Designing a minibinder against a Microbacterium AbrB/MazE/SpoVT domain protein

The starting design was a 71-residue minibinder set against an AbrB/MazE/SpoVT family DNA-binding domain-containing protein from Microbacterium. All structures and outcomes described here were computed, and remain plausible but untested predictions.

Target: MSGLLVHGPRMIGARRQLSIPRRVLVSAGIEVPGRVRFEVAEGVVCVRRAEEGEEGAQMVSKVGQLVTPPWVMQTLGVGVGGAIYARPRADAVVEVLAGSRLQFELEGAA

Starting design: DLLDAIERGDFDLADLIENPGREIQIGDRTWRTQASVTSEDGNTQDYEIRLRRVDLAPSDTEEPNARIRIR

Predicted complex (target, then binder):
């Protein structure tokens, strides 16, 4: 049984605010409040703890709120009001996923 | 329906998994959830969410359910 569950959805606010649950951030070793940085590799967007003095870092608030950079939104293909999911990964990052990464299959009254 | 409720943000997927047997409202009906991670392989995770109406006989309980795959 994995403790690395996907959390969400969370909707991107009008000022590009995004809230990631504190426990998701903490499970990835990210202090809350604290400093984080977005990274992308092969289309996968992640948030990780930023080191002290690191360029390009931003603050995450005590409630897990941060500002989603426009390039992240472009990479994920989502806009304001868009649904974002988050899951902790084994390598101490939080993966940020667009709703298109989730394939829903409804099975009726079977 | 369930898919619409999840996509609207009425329910958090992790909360559904972590609180088995909890009662939730979808529309004007009360449902009991049964949700689990059914597979995890590399980056792919499969979830199953089953809903049972609280006010139905046991023989009528399976409806609706959803599978969610994350790749």
């Amino acid at each position: 049984m994995s403790g690395l569950l996907v959390h969400g959805p969370r909707m991107i606010g009008a000022r590009r605010q995004l809230s990631i649950p504190r426990r998701v951030l903490v499970s990835a070793g990210i202090e809350v409040p604290g400093r984080v940085r977005f990274e992308v590799a092969e289309g996968v967007v992640c948030v990780r703890r930023a080191e002290e003095g690191e360029e390009g870092a931003q603050m995450v608030s005590k409630v897990g709120q941060l500002v989603t950079p426009p390039w992240v939104m472009q990479t994920l293909g989502v806009g304001v009001g868009g649904a974002i999911y988050a899951r902790p990964r084994a390598d101490a990052v939080v993966e940020v996923l667009a709703g298109s990464r989730l394939q829903f299959e409804l099975e009726g009254a079977a | 329906d369930l898919l619409d409720a999840i996509e609207r943000g009425d329910f958090d997927l992790a909360d559904l998994i972590e609180n088995p047997g909890r009662e939730i409202q979808i529309g004007d009906r009360t449902w009991r959830t049964q949700a689990s991670v059914t597979s995890e392989d590399g980056n792919t995770q499969d979830y199953e969410i089953r809903l049972r109406r609280v006010d139905l006989a046991p023989s009528d309980t399976e409806e609706p359910n959803a599978r969610i795959r994350i790749r």

The binder held two stretches of the target. Its second helix and the preceding loop lay along the target's N-terminal loop, from Leu5 to Gly8, and formed salt bridges with Arg10 and Arg23. Its fourth strand paired with the target's C-terminal stretch, from Arg101 to Glu107. Binder Asn43, Gln45 and Tyr47 added hydrogen bonds. Each step was compared with the best design up to that point, called the working design.

1. I70V was predicted to improve binding and was carried forward. In the binder's fourth strand, valine rested against target Val6 and Leu102, just as isoleucine had. The smaller side chain may have fitted this hydrophobic spot more easily, but the contacts did not explain the gain.

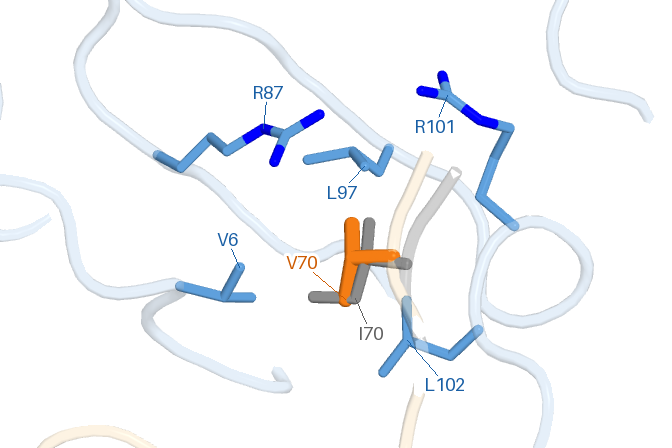
I70V near target Val6 and Leu102, with the old side chain in gray, the new one in orange and target residues in blue. In every panel, a dashed line is a polar contact in that particular model; the text counts only contacts that most of the models share.

2. With D12E, R67T and R69Y together, predicted affinity was far lower, and the model could not place the binder reliably. Binder Asp12 had lain against target His7 and Gly8, hydrogen-bonded to the Gly8 backbone and formed a salt bridge with Arg10. Glutamate kept the charge but may have been too long. Binder Arg67 and Arg69 had paired with the target strand through their backbones, and the substitutions there could also have contributed.

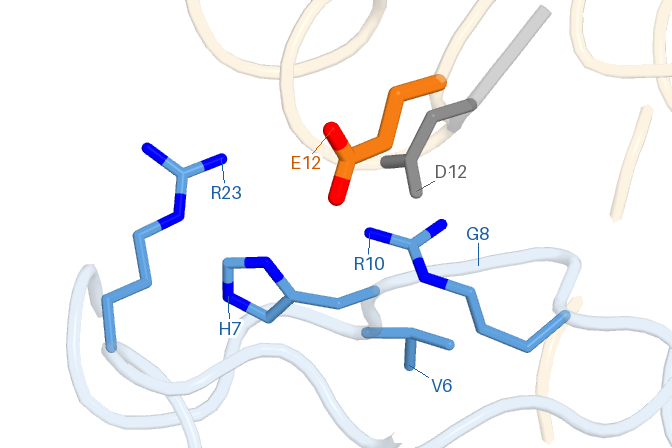
D12E beside target His7, Gly8 and Arg10.

3. The combination of D12N, N65K and R71W underperformed in silico. No dependable pose emerged. Asparagine at binder position 12 lacked the charge to pair with target Arg10, while Asn65 and Arg71 had made backbone bonds to target Glu107 and Arg101. The loss could not be assigned to any one substitution.

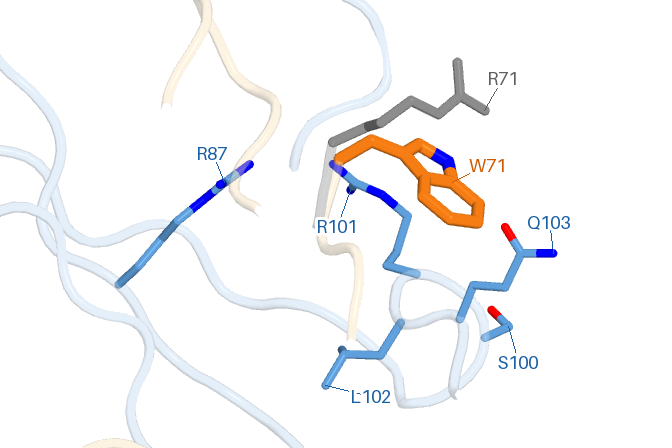
R71W near target Arg101, Leu102 and Gln103.

4. R67Q left predicted affinity about the same and was not kept. In the working design, binder Arg67 held target Glu105 through a backbone hydrogen bond, which glutamine preserved. The positive charge therefore seemed dispensable.

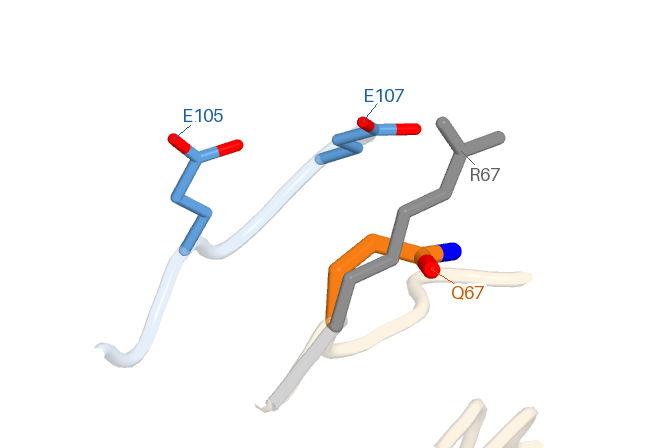
R67Q with target Glu105 and Glu107.

5. Y47W ranked worse. Tyr47, in the binder's third strand, had touched target Val6 and hydrogen-bonded to its backbone. Tryptophan lay against Leu5 and Val6 but lost that bond, and nearby binder Gln45 lost its bonds to the target's Leu4 backbone and Arg87. The larger ring, lacking a hydroxyl, probably disturbed this polar network.

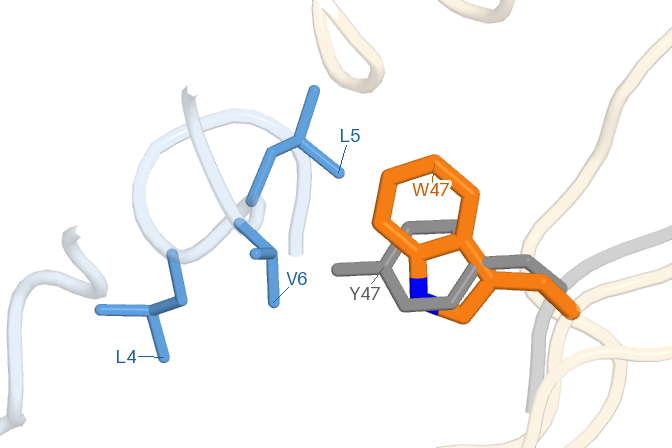
Y47W against target Leu4, Leu5 and Val6.

6. N43D made no appreciable difference in silico, so asparagine stayed. This binder loop residue kept its backbone bond to target Arg87, while its hydrogen bond to Arg89 became a salt bridge. Binder Asn65 also came against target Glu107. The new charge pair may have earned little because charged groups give up favorable contact with water when they meet.

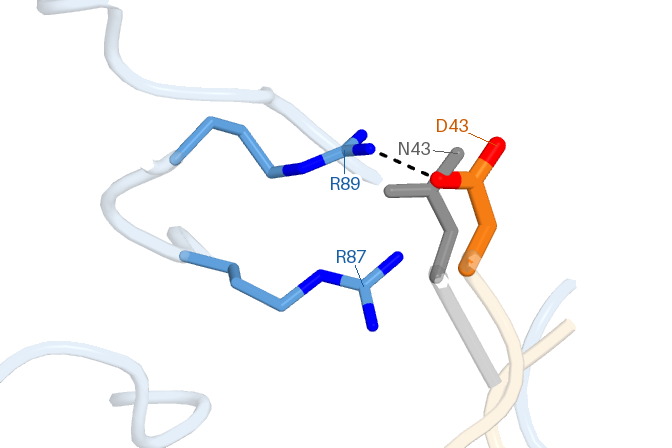
N43D with target Arg87 and Arg89.

7. D12R was expected to reduce affinity sharply. The binder had no reliable placement. A long, positive side chain had replaced the short acid that bonded to the target's Gly8 backbone and Arg10, so repulsion was likely. Together with steps 2 and 3, this suggested that both the size and the charge of aspartate suited the site, although only arginine was tested alone.

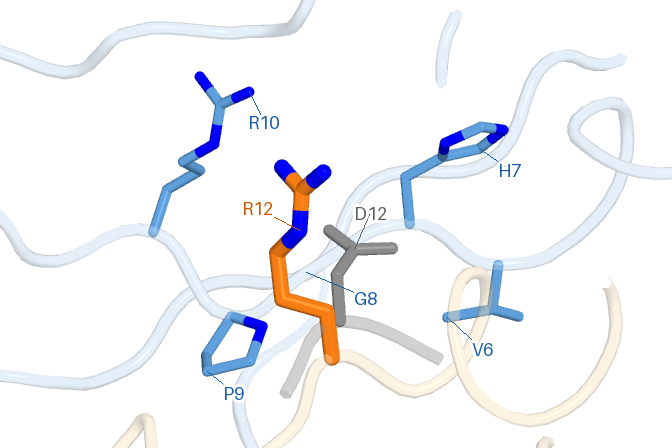
D12R near target His7, Gly8 and Arg10.

8. A14Q ranked far worse, and its pose was uncertain. Ala14, in the binder's second helix, had nestled against target Leu5 and His7 while its backbone bonded to that of Val6. So close an approach probably left room for a methyl group but not for glutamine.

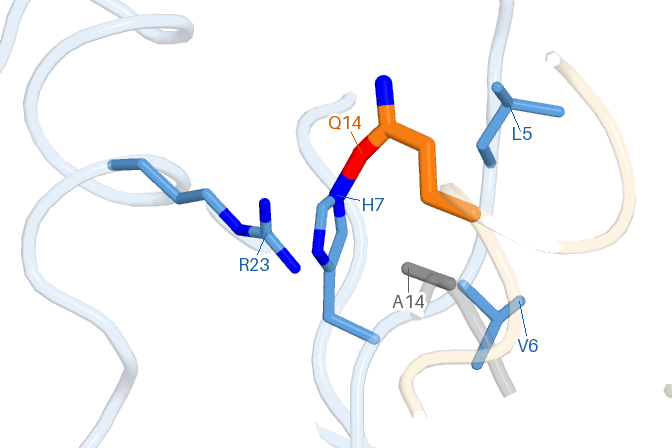
A14Q among target Leu5, Val6 and His7.

9. E7D, L13F and R67H together were predicted to impair binding. Binder position 7 only grazed the target before and after. Phe13 kept leucine's backbone bond to target Gly8 and its contact with Tyr85, and also reached Leu102 and Phe104. His67 retained the backbone bond to target Glu105 and gained packing and a hydrogen bond with Glu107, which binder Asn65 now touched too. These added contacts did not account for the decline.

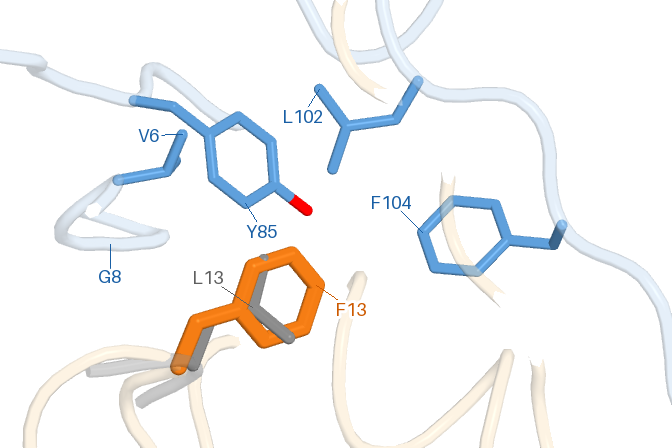
L13F near target Gly8, Tyr85, Leu102 and Phe104.

10. Predicted affinity was lower with Q45Y, and the model did not settle on a pose. Gln45, in the binder's third strand, had linked the target's Leu4 backbone and Arg87. An amide can both donate and accept hydrogen bonds, and a bulky, rigid tyrosine presumably could not reproduce its geometry.

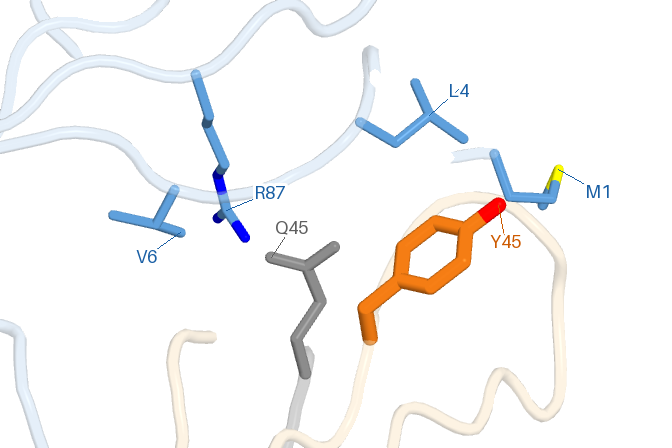
Q45Y with target Leu4 and Arg87.

11. E18F underperformed badly in silico. Glu18, in the binder's second helix, had rested on target Leu5 and formed a salt bridge with Arg23. The variant could not be placed with confidence. Phenylalanine might have suited the leucine, but it offered no charge to the arginine and may have crowded the site.

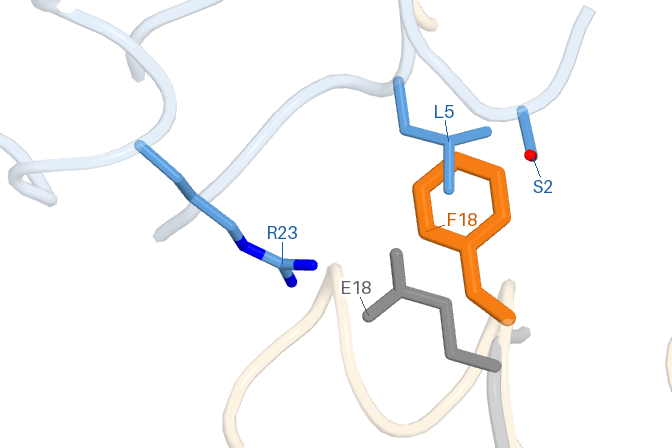
E18F drawn on the working design's pose, near target Leu5 and Arg23.

12. L13F on its own ranked worse. As in step 9, the binder's new ring kept the contact with target Tyr85 and reached Leu102 and Phe104, this time touching Val6 as well. The backbone bond to Gly8 survived. Since broader contact brought no benefit, the ring may have been a strained fit, and this substitution could have explained the earlier decline.

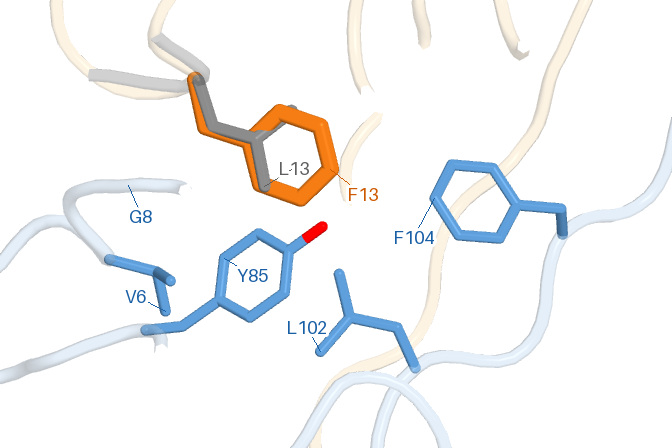
L13F among target Val6, Tyr85, Leu102 and Phe104.

13. Y47M, R67D and I68Y were jointly expected to reduce affinity greatly. No trustworthy pose remained. Methionine removed the binder hydroxyl that had bonded to target Val6, and aspartate put a negative charge near target Glu105 and Glu107. Tyrosine added bulk where binder Ile68 had fitted against target Leu102 and Phe104. Any of these could have been responsible.

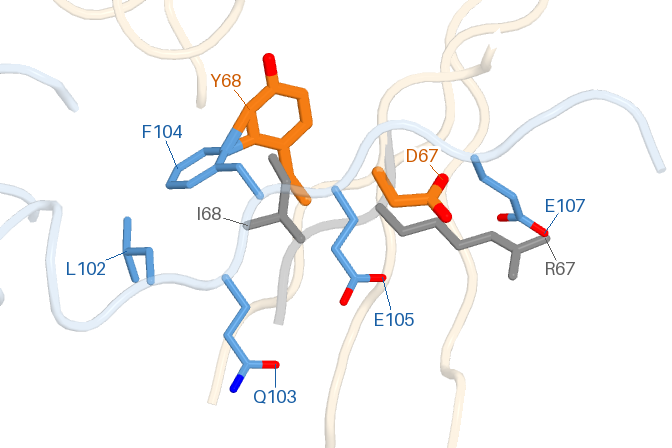
R67D and I68Y along target Leu102, Phe104, Glu105 and Glu107.

14. With I6W, R8N and L13Y, the design ranked far worse and its placement was unresolved. Ile6 and Arg8, in the binder's first helix, had made only marginal contact, the former with target Pro9 and Tyr85 and the latter with Met11. Another aromatic ring at binder position 13 fitted the suspicion of crowding, though the large tryptophan and the asparagine were not separately tested.

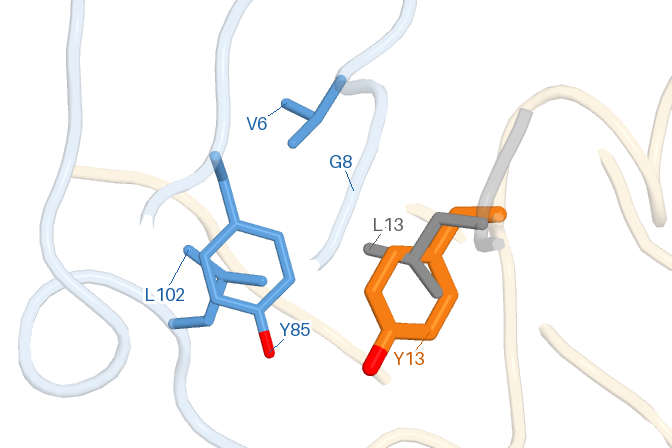
L13Y near target Val6, Gly8, Tyr85 and Leu102.

15. N65I outperformed the working design in silico and joined I70V in it. Like asparagine, isoleucine made a backbone bond to target Glu107, so the contacts offered no explanation. Beta-branched residues favor strand geometry, and isoleucine may have steadied the start of the binder's fourth strand.

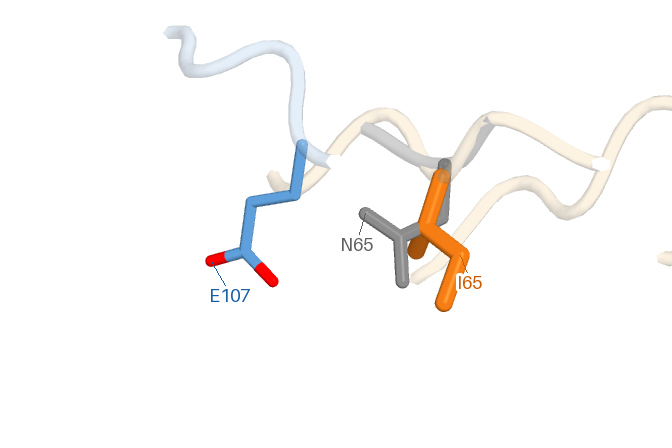
N65I beside target Glu107.

16. E7Q, D10E and R71Q together were expected to enhance affinity greatly, and all were carried forward. Binder Glu7 had only brushed target Pro9 and Met11, whereas Gln7 lay against Phe104, a contact that binder Ile6 gave up. Binder position 10 had no lasting contact in either form. Gln71 kept the backbone bond to target Arg101 and added backbone-to-backbone pairing with it, perhaps helped by removing a positive charge beside that arginine. Binder Asp1 and Trp31 also gained contacts, with target Leu106 and Ala110 respectively. No single substitution could be credited.

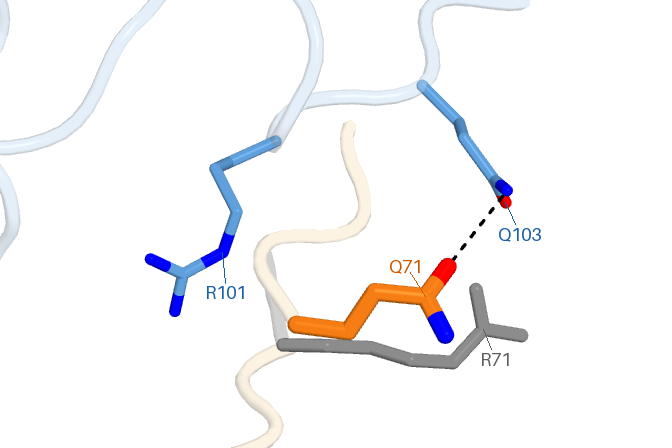
R71Q with target Arg101 and Gln103.

17. Predicted affinity was much lower with E63R. Glu63, in a binder loop, had made no steady contact, and arginine only skimmed target Gly108. Binder Arg67 came against target Glu107, but binder Asp1, Trp31 and Pro64 lost their hold on target Leu106, Ala110 and Gly108 respectively. The charge reversal may have shifted the loop and loosened the grip on the target's tail.

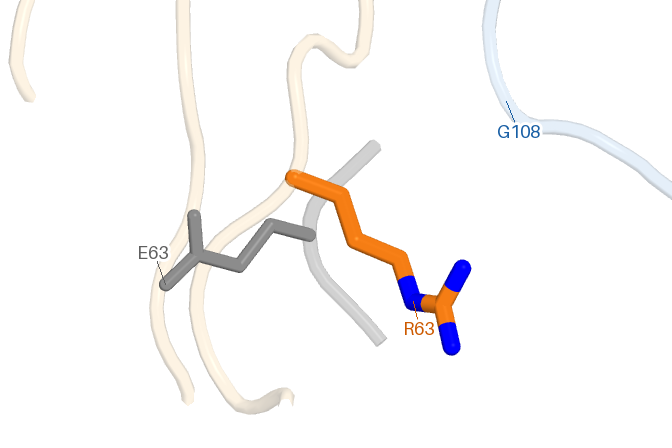
E63R near target Gly108.

The best design was that of step 16, carrying E7Q, D10E, N65I, I70V and R71Q. It ranked far better than the start, and its interface was predicted with confidence.

Final design: DLLDAIQRGEFDLADLIENPGREIQIGDRTWRTQASVTSEDGNTQDYEIRLRRVDLAPSDTEEPIARIRVQ

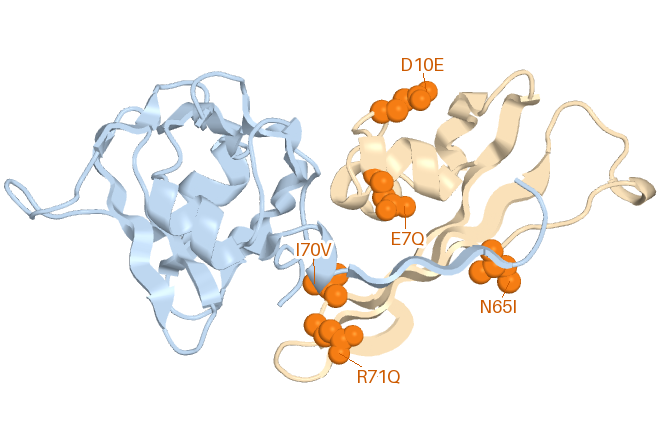
The final complex, with the target in pale blue, the binder in pale orange and side chains that differ from the start as orange spheres.

Along the target's N-terminal loop, the predictions favored a close fit and well-placed polar groups. In the binder, this meant Asp12 facing target Arg10, an aliphatic Leu13, a small Ala14 and an acidic Glu18 facing target Arg23, with the amide of Gln45 and the hydroxyl of Tyr47 bonding to the target backbone. Along the C-terminal stretch, they favored continuous backbone pairing, with beta-branched residues at binder positions 65 and 70, and Ile68 retained against target Leu102 and Phe104. Gln7, Glu10 and Gln71 were supported only as a set, while positions 43 and 67 tolerated some change in charge. The predictions argued against added bulk at binder positions 13, 14, 18, 45 and 47, and against replacing the acids at 12 and 63 with arginine.